The target was a bacterial nucleotidyltransferase family protein.

Its sequence: MLAQGSTLQSVVRHAEELRAAIGPLGGHNLAVFGSVARGEDRADSDVDLLIDLDEGTGLFALLRMQRLAEDILQRTVDLVPRSGLKPDVAARAFSEAVPLCDHRDRGFDSAVPDNRHR

The starting minibinder: SIREIIRELRELFEKLFEEFEKERESSERFVEKVAKRIEEFVDKHDELSEEQKRAIKKAARKFEYMIDQNPKEAARKFEDEIIEYLLENA

Predicted starting complex, target first:
């Protein structure tokens, strides 16, 4: 639990910076999965990140996004497109995934509907 | 020599496409085969720099994630990306 929190919290703290770096290259919807998400990571474990890619995003752009994420997190990153996971692996990864979003991400599309109350 | 490498790369992809169609391979098998053949290809070409080999191999390892896309279209795009990379870094 604490190990899961420390590495995972570090990644979550950098969520805005990660999104700013990868968005222009065609990536979005980042989430942590794998050992970091489960709290089973070792100090030298990869940080496994799920990502969605805009149509037309190439593999070299994906690698550039991965390198930028590694620079930001100062950890080895494995950046994995959701569409590329086999079904059984995808089911496990998606069930454990921790989205890298803040409050504004959730309300960003629907900023209009709820100003009537608070 | 970069021109010869590119010619050999195009021949490799043409053979991969022919095998895919003739053998009616699954997308999964095709994607895995492409990735493996590209890694072998770069290891055979000593005239490629270590940086070039590493970059292409890293891209090939990620190609396996294209299993849910149109595999021939993804492979043609990958072929073009490798060629562009080689020409820009020649």
């Amino acid at each position: 639990m604490l190990a899961q929190g420390s590495t995972l919290q570090s990644v979550v703290r950098h969520a805005e910076e990660l999104r700013a770096a990868i968005g222009p290259l065609g990536g979005h919807n980042l989430a942590v999965f794998g050992s970091v998400a489960r709290g089973e990571d070792r100090a030298d474990s990869d940080v496994d990140l799920l990502i969605d890619l805009d149509e037309g995003t190439g593999l070299f752009a994906l690698l550039r996004m991965q390198r930028l994420a590694e620079d930001i997190l100062q950890r080895t990153v494995d950046l994995v497109p959701r569409s590329g996971l086999k079904p059984d692996v995808a089911a496990r990864a998606f069930s454990e995934a921790v989205p890298l979003c803040d409050h504004r991400d959730r309300g960003f599309d629907s900023a209009v509907p709820d100003n009537r109350h608070r | 020599s970069i021109r010869e490498i590119i010619r050999e790369l195009r021949e490799l992809f043409e053979k991969l496409f022919e095998e895919f169609e003739k053998e009616r391979e699954s997308s999964e098998r095709f994607v895995e085969k492409v990735a493996k053949r590209i890694e072998e290809f770069v290891d055979k070409h000593d005239e490629l720099s270590e940086e070039q080999k590493r970059a292409i191999k890293k891209a090939a390892r990620k190609f396996e994630y294209m299993i849910d896309q149109n595999p021939k279209e993804a492979a043609r795009k990958f072929e073009d990306e490798i060629i562009e990379y080689l020409l820009e870094n020649a």

Every structure and every effect on binding that follows was computed, and none has been tested by experiment.

## Variant 1: Positions 58, 64, 68 and 85

We begin with four edits to the binder: Lys58 to Met, Glu64 to Ser, Asp68 to Ser and Tyr85 to Val. Together they were predicted to impair binding severely. Before the edits, Lys58 had rested against target Leu63, Asp68 against target Ser83 and Tyr85 against target Phe60, while Glu64 had grazed target Gly84. The variant could not be placed reliably on the target. Shrinking Tyr85 may have uncovered the target's aromatic ring, but we cannot single out one edit. The starting sequence remained the working design.

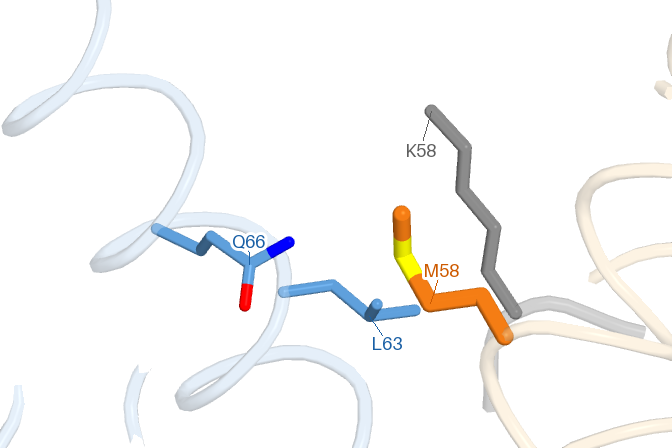
Binder Lys58 to Met beside target Leu63 and Gln66, with the old side chain gray, the new one orange and target residues blue. Dashes in these pictures mark polar contacts in a single prediction; the discussion ignores those that don't recur across predictions.

## Variant 2: Position 59

Ala59 to Ile, in the binder's third helix, was expected to give a weaker binder. The alanine had lain against target Phe60, and with isoleucine no dependable arrangement emerged. Perhaps the space beside that ring suited a methyl group and was too tight for a branched side chain. Alanine stayed.

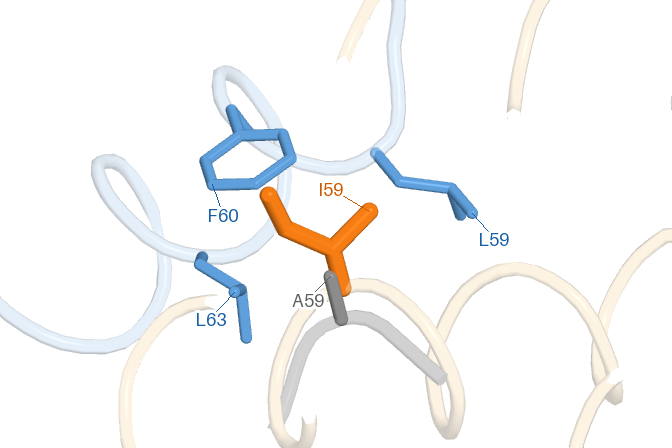
Binder Ala59 to Ile, overlaid on the earlier pose, with target Leu59, Phe60 and Leu63.

## Variant 3: Position 81

Over in the fourth helix, Glu81 to Trp was predicted to impair binding. This glutamate had done two jobs, fitting against target Gly58 and Phe60 while hydrogen bonding to the backbone of target Leu59. Tryptophan's bulky side chain cannot accept that bond, which may be why the binder's placement became uncertain. The edit was dropped.

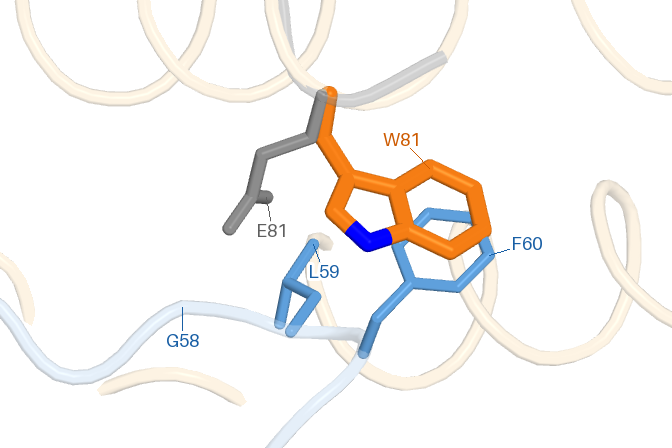
Binder Glu81 to Trp, overlaid on the earlier pose, with target Gly58, Leu59 and Phe60.

## Variant 4: Positions 28, 59, 68 and 78

The next variant combined Glu28 to Asp, Ala59 to Ile, Asp68 to Gln and Phe78 to Ile, and was predicted to bind much worse. Glu28, in the second helix, had formed a salt bridge with target Lys86, and Phe78, in the fourth, had leaned on target Leu59. There was no trustworthy new complex to inspect. Ile59 had already been unfavorable alone, and the larger loss suggested an added cost from the other edits. None was kept.

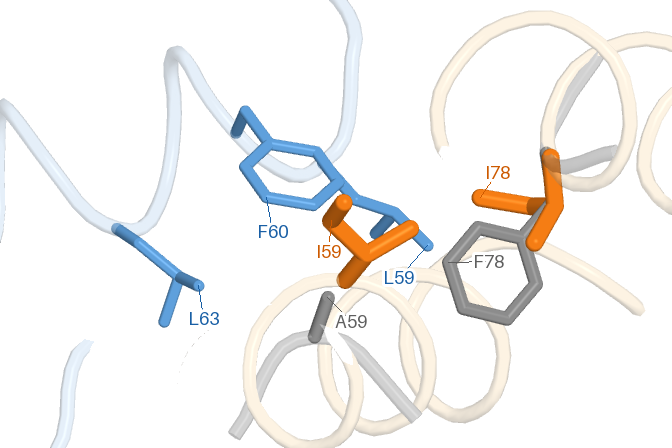
Binder Phe78 to Ile and Ala59 to Ile, overlaid on the earlier pose, with target Leu59, Phe60 and Leu63.

## Variant 5: Positions 65 and 67

Tyr65 to Arg, at the end of the third helix, came with Ile67 to Ser in the following loop. The pair was predicted to improve binding. Tyr65 had lain against target Val80 and Pro81, with a hydrogen bond between its backbone and that of target Gly84. Arginine instead made a salt bridge to target Asp78, while Ser67 took over the backbone bond to Gly84, which isoleucine had simply rested against.

Elsewhere, binder Ile56 and Ile82 gained contact with target Phe60, and binder Phe63 and Met66 lost contact with target Leu59. The new charge pair plausibly helped, although the two edits were not separated. Both entered the working design.

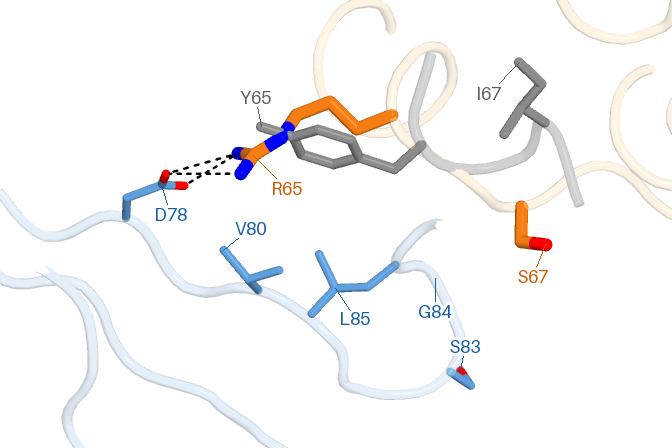
Binder Tyr65 to Arg and Ile67 to Ser, with the old binder overlaid on the new pose, near target Asp78, Val80 and Gly84.

## Variant 6: Position 62

With Lys62 to Thr, in the third helix, the design was expected to be a far weaker binder. Consider how much that lysine had done. It lay along target Leu62 and Leu63, hydrogen bonded to target Gln66 and the Leu79 backbone, and formed a salt bridge with target Asp78. Threonine only brushed target Leu59, Leu62 and Pro81, presumably lacking both the reach and the charge for the job. A new contact between binder Glu81 and target Leu59 did not compensate, and lysine stayed.

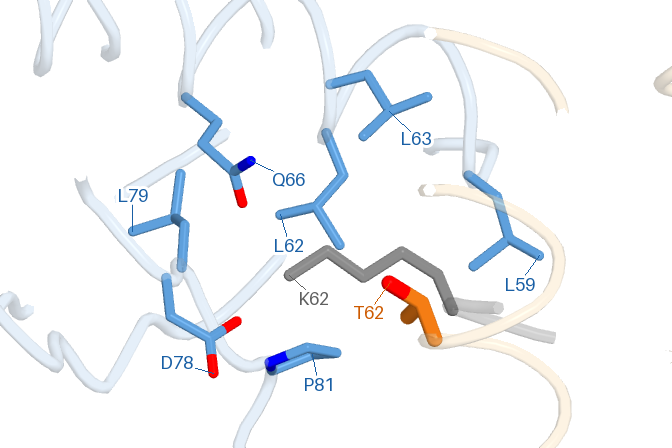
Binder Lys62 to Thr among target Leu62, Leu63, Gln66, Asp78 and Leu79.

## Variant 7: Position 55

Ala55 to Gln, earlier in the same helix, was predicted to improve binding. Both side chains made only glancing contact with target Phe60 and Leu63, so the contacts did not explain the gain. Gln55 was carried forward.

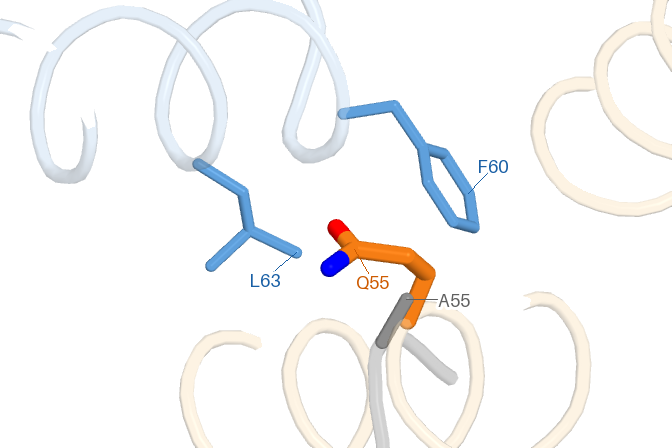
Binder Ala55 to Gln beside target Phe60 and Leu63.

## Variant 8: Position 27

Ser27 to Ala, in the second helix, was predicted to leave binding about the same. Neither residue had any lasting contact with the target, so the hydroxyl probably mattered little to the interface. The working design kept serine.

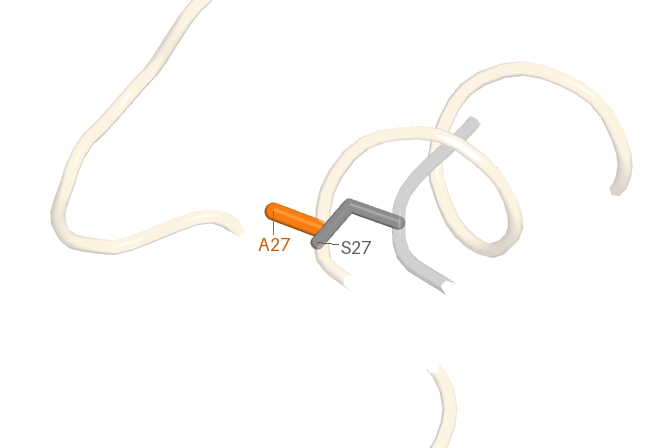
Binder Ser27 to Ala, with no target residue near enough to draw.

## Variant 9: Positions 63, 68, 78 and 82

Phe63 to Gln, Asp68 to Tyr, Phe78 to Ala and Ile82 to Phe gave a variant predicted to bind far worse. In this comparison, the working design had both Phe63 and Phe78 against target Leu59. Gln63 kept that contact with a more polar side chain, but Ala78 hardly reached it. Position 82 stayed on target Phe60, and position 68 had no consistent partner either way.

Although binder Ala59 and Glu81 picked up contact with target Leu59, removing two rings may have left it with poorer hydrophobic cover or loosened the binder's core. All four edits were discarded.

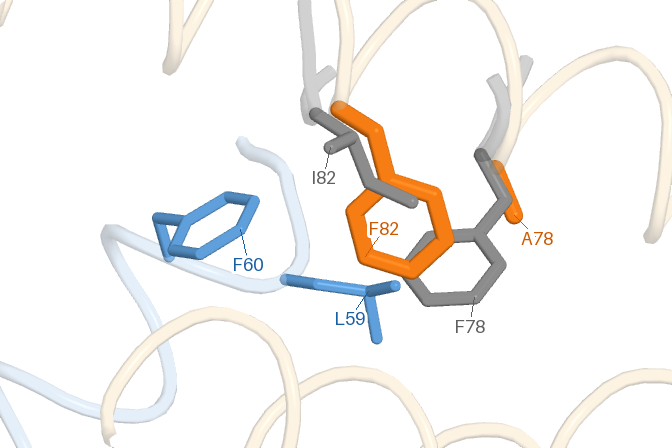
Binder Ile82 to Phe and Phe78 to Ala beside target Leu59 and Phe60.

## Variant 10: Positions 28, 58, 66 and 68

Next came Glu28 to Leu, Lys58 to Phe, Met66 to Gln and Asp68 to Glu, together predicted to impair binding greatly. Yet position 58 still met target Leu63, position 66 still met target Gly84, and position 68 remained unengaged. Only a faint contact between Glu28 and target Lys86 disappeared, which left so large a drop unexplained. The working design was unchanged.

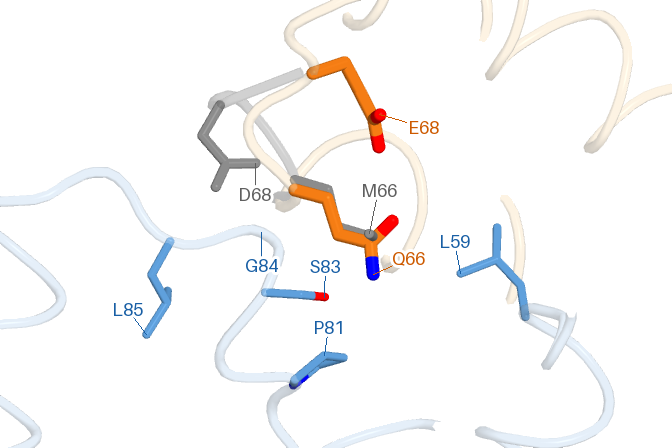
Binder Met66 to Gln and Asp68 to Glu near target Leu59, Ser83 and Gly84.

## Variant 11: Positions 55, 56, 62 and 65

Four edits fell along the third helix: Gln55 to Tyr, Ile56 to Asn, Lys62 to Met and Arg65 to Tyr. The result was expected to be a much weaker binder. Tyr55 skimmed target Leu63 and Arg67, and Asn56 lost the contact with target Phe60. Met62 preserved nonpolar contacts but none of lysine's polar bonds, while Tyr65 returned to target Val80 and Pro81.

The binder also shifted, gaining salt bridges from its Glu32 to target Lys86 and its Lys58 to target Glu70, while its Ala59 moved from target Phe60 to Leu63. Notice that both bridges to target Asp78 were gone, a likely contributor to the loss. The variant was set aside.

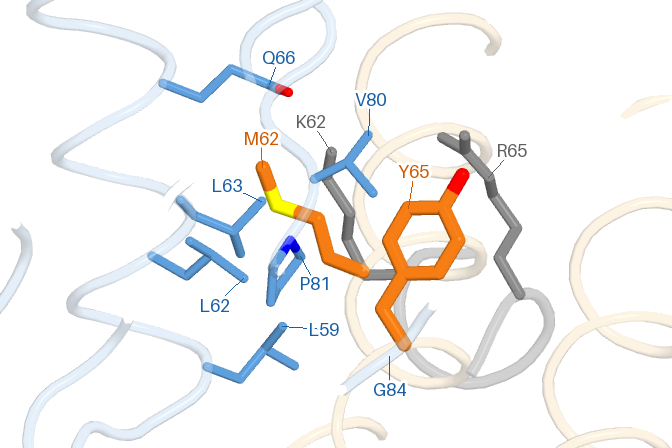
Binder Lys62 to Met and Arg65 to Tyr with target Leu62, Leu63, Gln66, Val80 and Pro81.

## Variant 12: Positions 64 and 67

A variant with Glu64 to Ala and Ser67 to Asp was predicted to bind about as well as the working design. Position 64 had no regular target contact in either form. Asp67 rested against target Lys86, as serine had, and made a backbone hydrogen bond with target Gly84. Such bonds need no particular side chain, which may explain the tolerance. Neither edit was adopted.

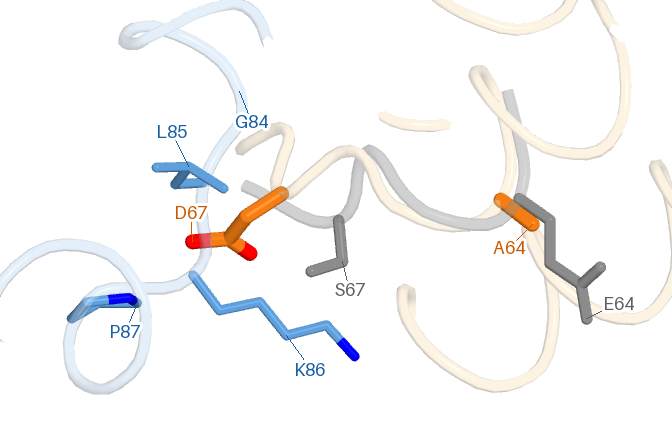
Binder Ser67 to Asp and Glu64 to Ala near target Gly84, Leu85, Lys86 and Pro87.

## Variant 13: Positions 58, 59, 68 and 81

Lys58 to Phe, Ala59 to Leu, Asp68 to Ser and Glu81 to Asn were jointly predicted to impair binding sharply. No convincing complex emerged. Earlier variants suggested two suspects: enlarging Ala59 beside target Phe60, and replacing the glutamate that bonded to the backbone of target Leu59. Their shares could not be separated from the other edits, and nothing was retained.

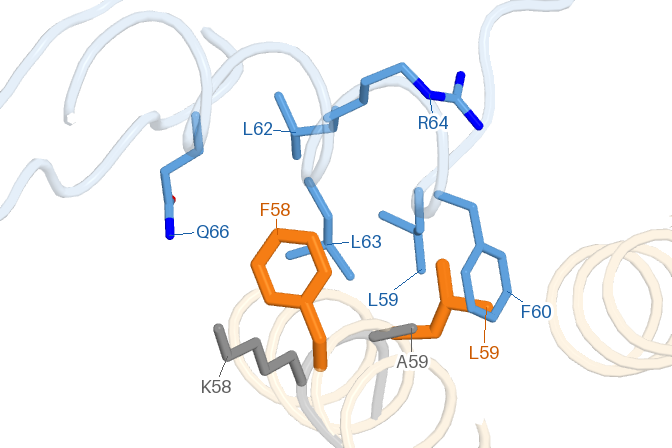
Binder Lys58 to Phe and Ala59 to Leu, overlaid on the earlier pose, with target Leu59, Phe60 and Leu63.

## Variant 14: Position 65

With Arg65 to Val alone, the design was predicted to bind worse. The salt bridge to target Asp78 gave way to a light touch on target Gly84. That supported the idea that a long, positively charged side chain suited this position, and arginine stayed.

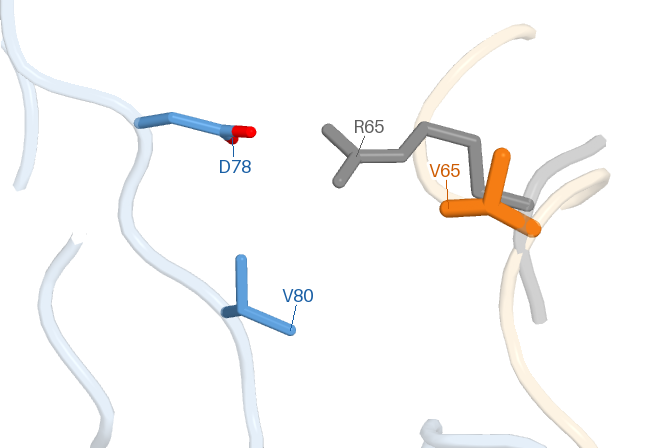
Binder Arg65 to Val beside target Asp78 and Val80.

## Variant 15: Positions 28, 39, 66 and 68

Glu28 to Asp, Glu39 to Ile, Met66 to Leu and Asp68 to Val were expected to make a stronger binder. Asp28 formed a salt bridge with target Lys86, which glutamate had only grazed in the working design. Met66 had rested on target Gly84, whereas Leu66 hydrogen bonded through its backbone to target Lys86. Positions 39 and 68 made no persistent contact before or after.

A better hold on that lysine was a plausible explanation, though no edit was isolated, and Asp28 had also appeared in the unfavorable fourth variant. All four joined the working design.

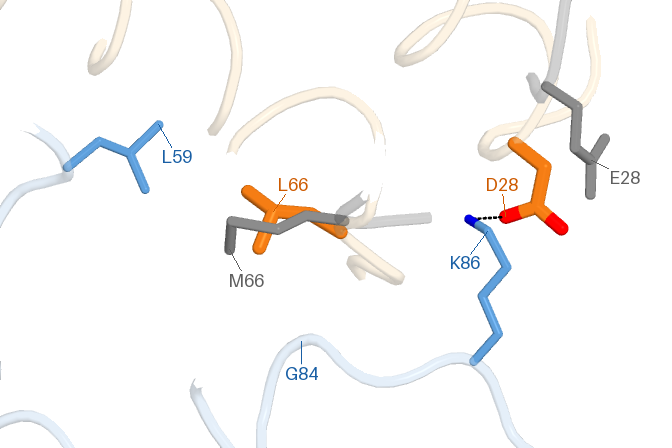
Binder Met66 to Leu and Glu28 to Asp with target Leu59, Gly84 and Lys86.

## Variant 16: Position 81

Glu81 to Phe was predicted to impair binding severely. As with tryptophan, the binder could no longer be positioned with confidence. A phenyl ring might seem a natural neighbor for target Phe60, but it could not supply glutamate's hydrogen bond to the target Leu59 backbone, and it may have crowded the site. Glutamate was retained.

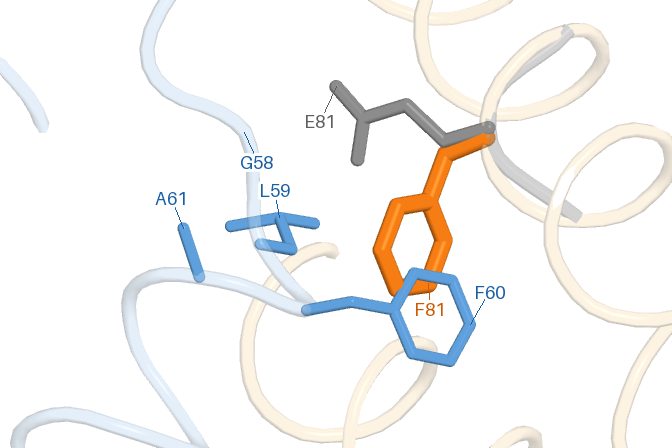
Binder Glu81 to Phe, overlaid on the earlier pose, with target Gly58, Leu59, Phe60 and Ala61.

## The final design and the target's preferences

The best design overall was variant 15, predicted to bind far better than the start, with a confidently modeled interface. It carried Glu28 to Asp, Glu39 to Ile, Ala55 to Gln, Tyr65 to Arg, Met66 to Leu, Ile67 to Ser and Asp68 to Val.

Its sequence: SIREIIRELRELFEKLFEEFEKERESSDRFVEKVAKRIIEFVDKHDELSEEQKRQIKKAARKFERLSVQNPKEAARKFEDEIIEYLLENA

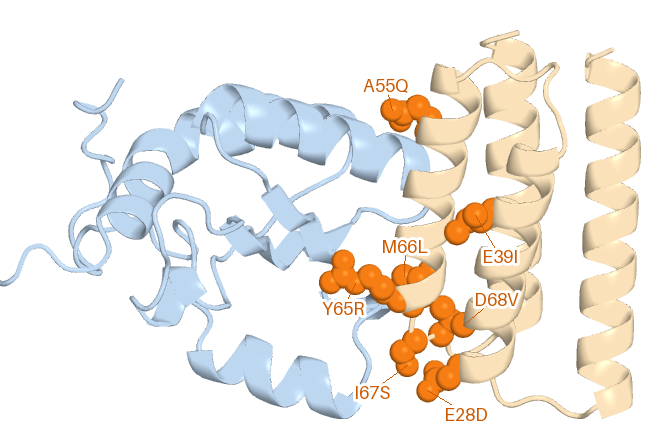
The whole final complex, with the target pale blue, the binder pale orange and side chains that differ from the start as orange spheres.

So what did this target want? The predictions favored close hydrophobic cover, with binder Phe63 and Phe78 on target Leu59, and binder Ile56, Ile82, Tyr85 and a small Ala59 around target Phe60. They also favored specific polar partners: binder Glu81 for the target Leu59 backbone, and long, positive side chains at binder positions 62 and 65 for target Asp78. Grouped edits gave more tentative support to binder Asp28 and the loop backbone at 66 and 67, which engaged target Lys86 and Gly84. Binder Gln55 was favored without an evident structural reason.

The predictions argued against adding bulk at binder position 59, putting an aromatic ring at 81, or using short, neutral side chains at 62 and 65. Even beside a hydrophobic patch, they favored a good fit and intact polar bonds over simply adding more nonpolar surface.